Mutating a minibinder against a VPLPA-CTERM domain protein

An exposed β-strand poses a mixed chemical problem: its backbone offers hydrogen bonds, while the aromatic and charged side chains around it call for quite different partners. An 84-residue minibinder meets such a site on a VPLPA-CTERM protein sorting domain-containing protein from Roseobacteraceae.

Target sequence: MFRKIVLSAAFAVGAVSAAQAATYTFDFTVPRADNQEAQYYTSNEDASFGVTVEGFYYSLLGSSYVQGGAIDVDSNSYGLISQNGWDEHHTIDSWGSDESMKFTFDNGALVTLTNIVISWAEGYGWYDLFGDDSLIGSSRFGTPASSDEYNSFAVGTRTHSIYYHRTCGNRFSGYYNCSYTDYKESGIKIESITVEYTAPPSVVPLPAGAPLLLGGFGALAFLRRRKSA

Starting binder: DDGLEYVEHVFVNIDGDKFYFDVYRDDDDDDDDDRELYIYQYKLDPDDDPNSDNGELVNIVEVPEDDYDDDLLVDLIDEYLESQ

Computed backbone of the complex, before any changes:
Amino acid sequence: MFRKIVLSAAFAVGAVSAAQAATYTFDFTVPRADNQEAQYYTSNEDASFGVTVEGFYYSLLGSSYVQGGAIDVDSNSYGLISQNGWDEHHTIDSWGSDESMKFTFDNGALVTLTNIVISWAEGYGWYDLFGDDSLIGSSRFGTPASSDEYNSFAVGTRTHSIYYHRTCGNRFSGYYNCSYTDYKESGIKIESITVEYTAPPSVVPLPAGAPLLLGGFGALAFLRRRKSA
Amino acid sequence: DDGLEYVEHVFVNIDGDKFYFDVYRDDDDDDDDDRELYIYQYKLDPDDDPNSDNGELVNIVEVPEDDYDDDLLVDLIDEYLESQ
Repeated sequence: MFRKIVLSAAFAVGAVSAAQAATYTFDFTVPRADNQEAQYYTSNEDASFGVTVEGFYYSLLGSSYVQGGAIDVDSNSYGLISQNGWDEHHTIDSWGSDESMKFTFDNGALVTLTNIVISWAEGYGWYDLFGDDSLIGSSRFGTPASSDEYNSFAVGTRTHSIYYHRTCGNRFSGYYNCSYTDYKESGIKIESITVEYTAPPSVVPLPAGAPLLLGGFGALAFLRRRKSA
Repeated sequence: DDGLEYVEHVFVNIDGDKFYFDVYRDDDDDDDDDRELYIYQYKLDPDDDPNSDNGELVNIVEVPEDDYDDDLLVDLIDEYLESQ
């Protein structure tokens, strides 16, 4: 002669703001203190959203960015540069050792890189782009296309090797191996980067009524069990 | 085939991006300022070796012979890679 009252638990869901994609541009031509291994830049669109730029030597292992020792992150009117030891190249460059800049955004933001402006290139002018330490692409004087989201980017220059396998001569003089390797060095200055970021939706705490409602359902279930004997 | 002279085959490897080029000359030109080369550019797979002949044809160019050098081959590779 009991009816079990099945009460559906109803939870108040907090209001969730619609996520909005926004564009953020970071200008690296703004002077910073010399001899720093990291610099912080705020976006042109929103000074509360920033990027930390750290300098590292690097190497490439397959498609992986392998971070080396720290280097200076400096800037001039052309943008990001590095000046390491007795370095006459005011660039992020591959002469001597391979140099990179790593970009990490506030609050662990997941962003899409939409533009890199290379204001200056010398030597071969080739650079690597990494997303979350994986090679996205390499370019001379351009921006590699990417539609994927990453927590970090790295931009580096390395010595590139070009192997030519060639046979010279002719059937009359004889054939000989004239294969060789050429080594290309590169240096760049990064004026700016542009990213897209969709901020996480805002979460509003549950109203005080939701805990009271759950407590009320628990109390009712408890009282019903005692009366059902 | 009597109008074209085979010039060379060259394999090029730039950091694991592999190509080969077959280069031909047109020898029947009466104007000595006007000699042209025909360059066939093939893309190879990363595992291919310098003697591979199974490349995908990705470009054909005609250039003056005086403009042909290894820097031209690199420029053709860079143009291909940037277009991908």

All structures and effects on binding here come from computation, not experiment.

The binder's first strand pairs with the target's through backbone hydrogen bonds from binder Phe11 to target His165 and binder Asn13 to target Tyr163. Its first helix brings aspartates up to the target's Arg140, Arg166 and Lys184. Each trial mutates the parent, the best design at that point, and mutations always refer to the binder.

1. My read on V12F is a large predicted loss in affinity. Val12, on the binder's strand, rests against target Tyr164, and with phenylalanine there the model finds no reliable arrangement of the complex. I infer that the ring is too big for the space. The parent stays.

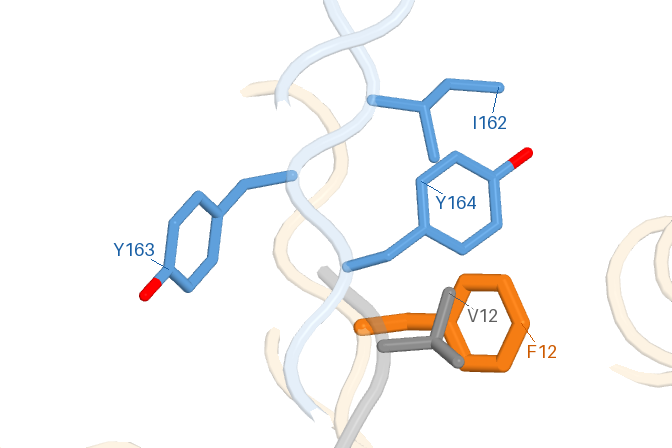
V12F beside target Ile162, Tyr163 and Tyr164, with the old side chain gray, the new one orange and target residues blue. In every panel, a dashed line is a polar contact in that particular model; the description keeps to bonds found in a majority of the models.

2. With E8R/H9Y/D15F, predicted affinity is greatly diminished. Binder Glu8 and Asp15, at either end of the paired segment, give up salt bridges to target Arg166 and Arg158. The binder docks differently: Arg8 finds no lasting partner, Tyr9 meets target Gly123 and Phe141, and Phe15 meets target Glu191. The lost charge pairs are plausible causes, though none of the mutations is isolated, and none is kept.

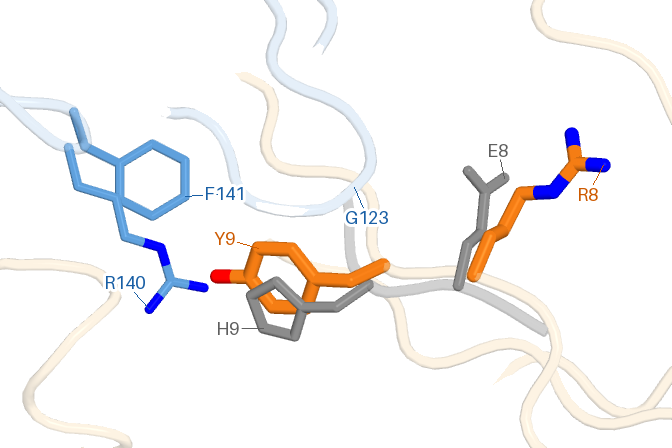
H9Y and E8R near target Gly123, Arg140 and Phe141, with the old binder laid onto the new pose.

3. For D15S, the computed call is worse. Binder Asp15, in the loop just past the strand, pairs with target Arg158, whereas the neutral serine only grazes target Ser161. That suggests the negative charge is useful here, so aspartate remains.

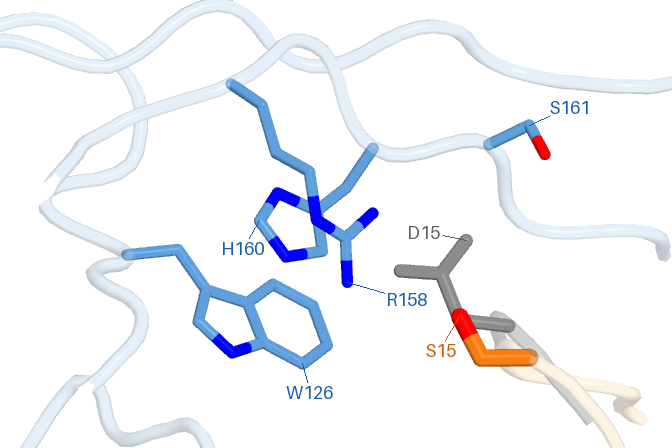
D15S with target Trp126, Arg158, His160 and Ser161.

4. For N13M/D70F, predicted binding is sharply down, with no dependable pose. In the parent, Asn13 bonds to target Tyr163 through its backbone, which methionine could also do. Helix residue Asp70 uses its carboxylate to engage target Arg166 and Tyr180, which phenylalanine cannot. I suspect D70F more, but the pair is tested and dropped together.

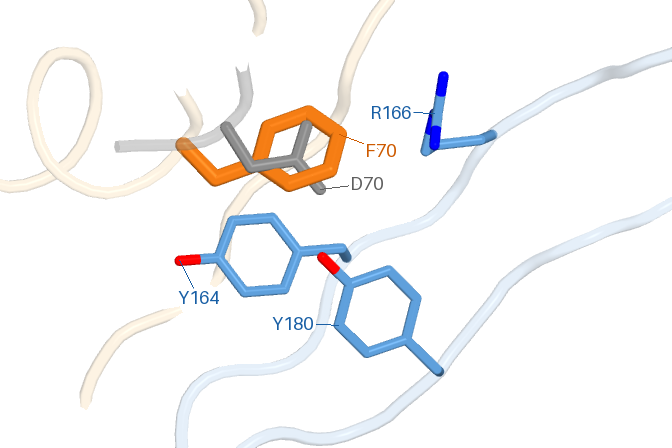
D70F with target Tyr164, Arg166 and Tyr180.

5. With F11K/V12T/D70Y in place, the target is predicted to be engaged far worse than by the parent. The mutations put a charge where Phe11 lies on target Tyr163 and His165, add a hydroxyl against target Tyr164, and remove the acid facing target Arg166. No convincing complex emerges, so I cannot divide the blame. The parent stands.

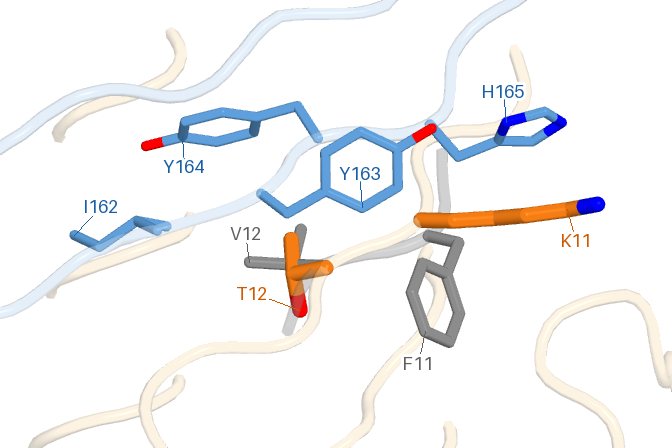
F11K and V12T by target Ile162, Tyr163, Tyr164 and His165, with the variant laid onto the parent's pose.

6. Under F11L, the modelled interaction is essentially unaffected. Leucine keeps the backbone bond and the packing with target His165, although it no longer lies against target Tyr163, and binder Pro50 loses touch with His165. An aromatic ring seems dispensable here, but with no gain, Phe11 is retained.

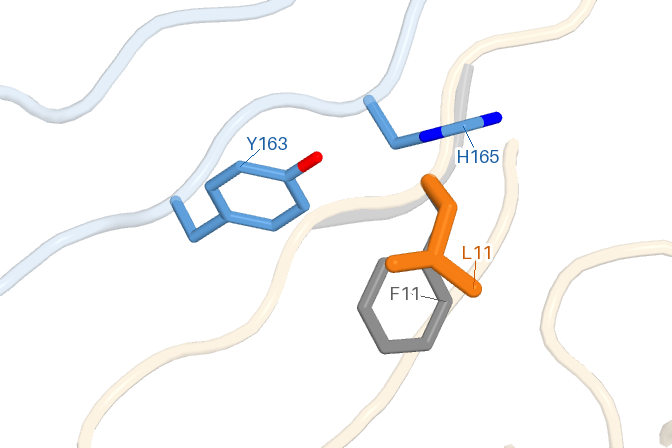
F11L with target Tyr163 and His165.

7. My read on I14V is a probable loss in affinity in the model. At this strand position valine still touches target Trp126 and Ile162, while binder Asp70 loses its hydrogen bond to target Tyr180. The local contacts do not explain the drop; perhaps the shorter side chain fills the space less well. Ile14 stays.

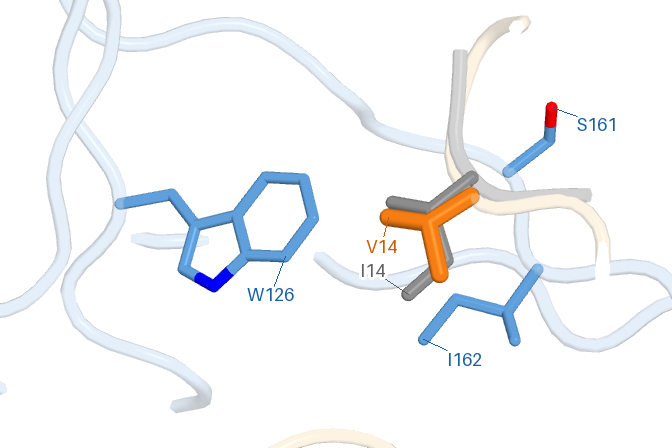
I14V with target Trp126, Ser161 and Ile162.

8. With F11Y/P50D/V74E, predicted affinity is retained. Tyr11 behaves like phenylalanine, and Asp50, in a binder loop, adds a hydrogen bond to target Tyr163. On the helix, Glu74 still packs against target Ile162, bonds to Tyr164 and pairs with Lys184, but also approaches the target's Asp182. Repulsion and the cost of shedding water may cancel these gains. The parent is unchanged.

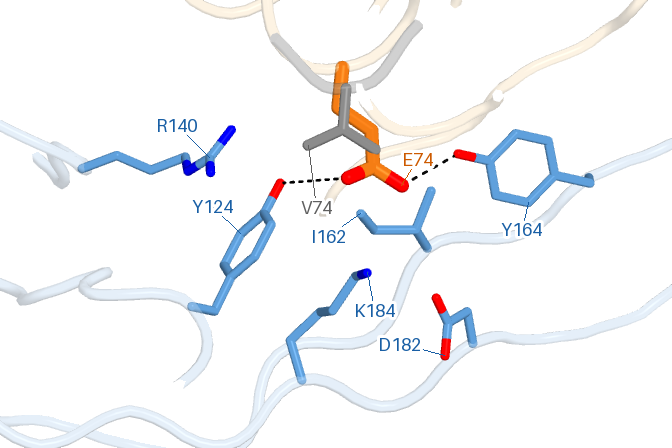
V74E among target Tyr124, Arg140, Ile162, Tyr164, Asp182 and Lys184.

9. For D78F, the computed call is better. Helix residue Asp78 forms a salt bridge with target Arg140; phenylalanine gives that up and lies against target Trp126, Ser139 and Arg140. Covering the tryptophan and the arginine's flank is apparently worth more than the charge pair, especially as binder Asp75 also pairs with that arginine. This becomes the parent.

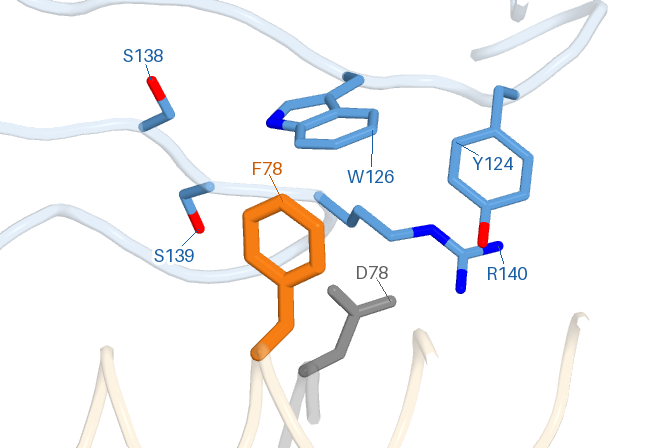
D78F with target Tyr124, Trp126, Ser138, Ser139 and Arg140.

10. For D15E/L73K, predicted binding is flat. Glu15 preserves the bridge to target Arg158 and also reaches target His160 and the Ser161 backbone. On the helix, Leu73 only brushes target Arg166, and lysine brings a like charge near it. The effects may offset, or both may be small. Neither mutation is carried forward.

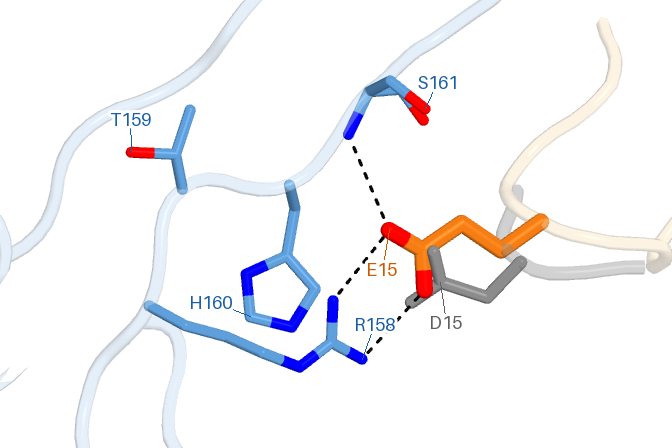
D15E with target Arg158, Thr159, His160 and Ser161.

11. With V12A/E82I in place, the target is predicted to be engaged better than by the parent. Ala12 still touches target Tyr164. Near the helix end, Glu82's hydrogen bonds to target Ser139 and the Arg140 backbone give way to isoleucine packing on both residues and Trp126. Binder Ile14 now reaches target His160, Val74 reaches Lys184, and Asp15 makes a backbone bond to Ser161. Closer seating and added nonpolar contact could both contribute, and both mutations enter the parent.

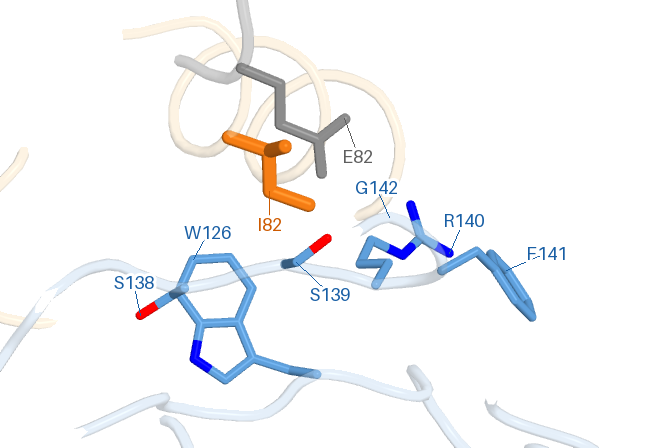
E82I with target Trp126, Ser138, Ser139, Arg140, Phe141 and Gly142.

12. Under N13L, the modelled interaction is about the same. Leucine makes the same backbone bond and packing contact with target Tyr163 as asparagine, although binder Asp15 loses its bond to target Ser161. The side-chain amide appears unnecessary, but the parent keeps Asn13.

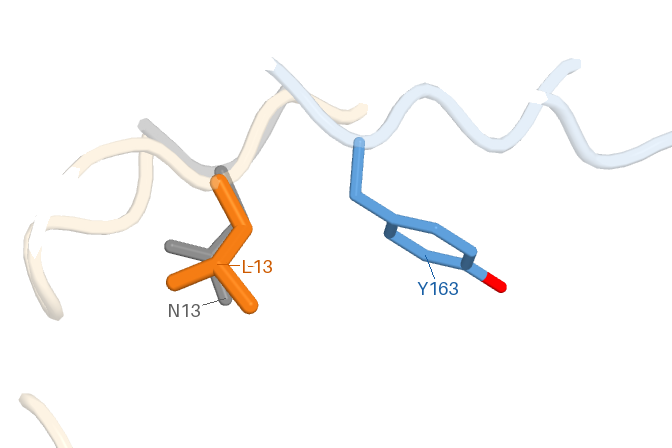
N13L beside target Tyr163.

13. My read on D70E/L73D/I82F is a large predicted loss in affinity. These helix mutations lengthen the acid that engages target Arg166 and Tyr180, add another acid nearby, and enlarge the side chain on target Trp126. The model cannot place this binder with confidence, so no contacts identify a cause. All are discarded.

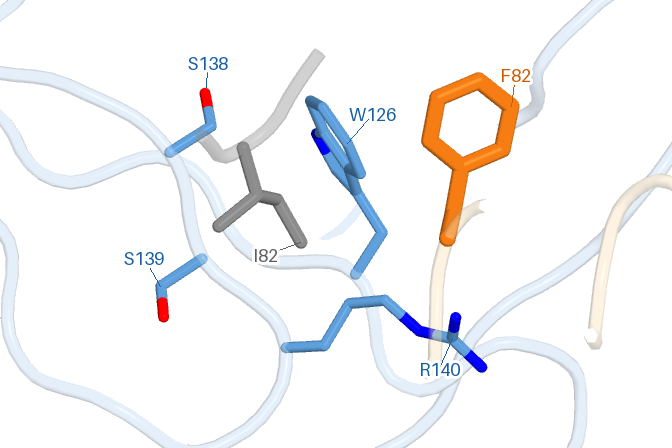
I82F by target Trp126, Ser138, Ser139 and Arg140, with the variant laid onto the parent's pose.

14. With F11Y/F78D/I82E, predicted affinity is greatly diminished, and no trustworthy pose remains. Tyr11 was tolerated in trial 8, so I look to the helix, where acids replace Phe78 and Ile82 against target Trp126 and Arg140. Losing that nonpolar cover is the likeliest cause, though an incomplete one, since the starting binder docks with both acids. The parent stands.

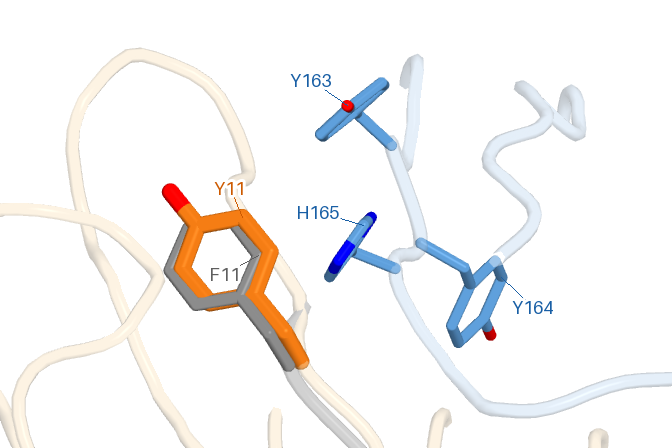
F11Y by target Tyr163, Tyr164 and His165, with the variant laid onto the parent's pose.

15. For A12I, the computed call is worse. Isoleucine still meets target Tyr164, and binder Ile14 regains target Trp126, but the contacts with target His160, Ser161 and Lys184 that appeared in trial 11 vanish. Together with V12F, this suggests that bulk at position 12 hinders close seating. Ala12 stays.

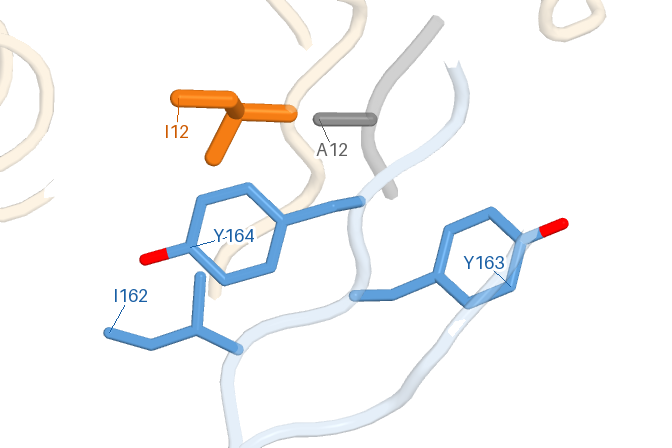
A12I with target Ile162, Tyr163 and Tyr164.

16. For N13L/P50H/L81M, predicted binding is up. Each new residue keeps its predecessor's partner on the target: Leu13 has Tyr163, loop residue His50 has His165, and helix residue Met81 has Trp126. Binder Asp15 loses its Ser161 bond and Asp70 nears target Asp182, so the contacts do not explain the gain. As N13L alone was neutral, I suspect a better fit at 50 or 81, or a joint effect. All three join the parent.

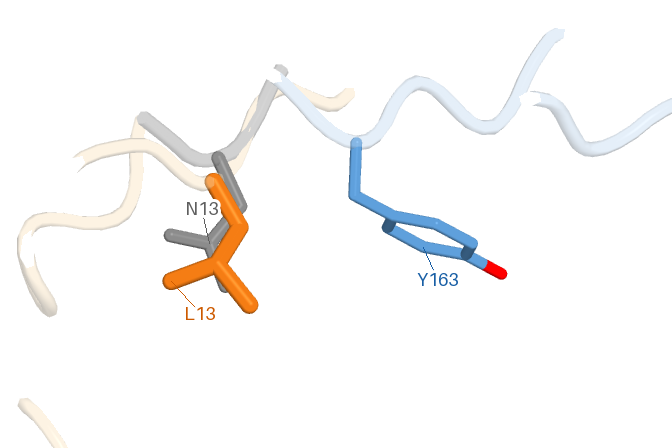
N13L beside target Tyr163.

17. With L13A/D75E in place, the target is predicted to be engaged about as well as by the parent. Even alanine keeps the backbone bond and packing with target Tyr163. Glu75 preserves the bridge to target Arg140 and touches Tyr124, while binder Phe78 slips off Arg140. Both positions seem accommodating, and neither mutation is adopted.

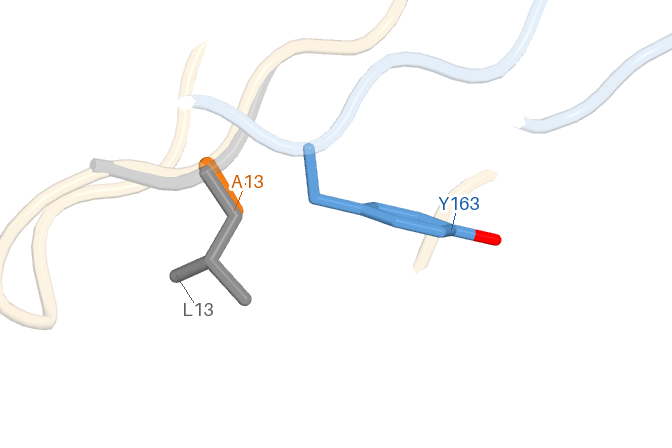
L13A beside target Tyr163.

The best design is the one from trial 16, carrying V12A/N13L/P50H/D78F/L81M/E82I. Its interface is modelled with confidence, and it is predicted to bind far better than the starting design.

Final binder: DDGLEYVEHVFALIDGDKFYFDVYRDDDDDDDDDRELYIYQYKLDPDDDHNSDNGELVNIVEVPEDDYDDDLLVDLIFEYMISQ

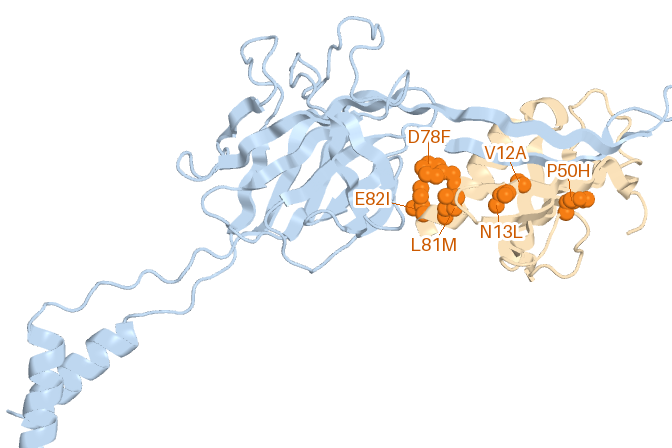
The whole final complex, with the target pale blue, the binder pale orange and the side chains that differ from the start as orange spheres.

The predictions favor a binder strand paired with target Tyr163 and His165 through the backbone at positions 13 and 11. Those side chains have latitude: phenylalanine, tyrosine or leucine at 11, and asparagine, leucine or alanine at 13. The residues between and after them are more demanding, with a small one favored at 12, against target Tyr164, and isoleucine over valine at 14, against target Ile162.

On the helix, the predictions favor nonpolar cover for target Trp126 and the flank of Arg140. The evidence is clearest for binder Phe78, while Met81 and Ile82 are supported only in combination. Around this packing, the best model keeps acids facing the target's basic residues: binder positions 8 and 70 toward Arg166, 15 toward Arg158, 71 toward Lys184, and 75 and 79 toward Arg140.

The changes to avoid, by these predictions, are bulk at 12, loss of the acid at 15, and a return to acids at 78 and 82. Replacing Asp70 also looks risky, since every variant that does so fares far worse, though each carries other mutations too.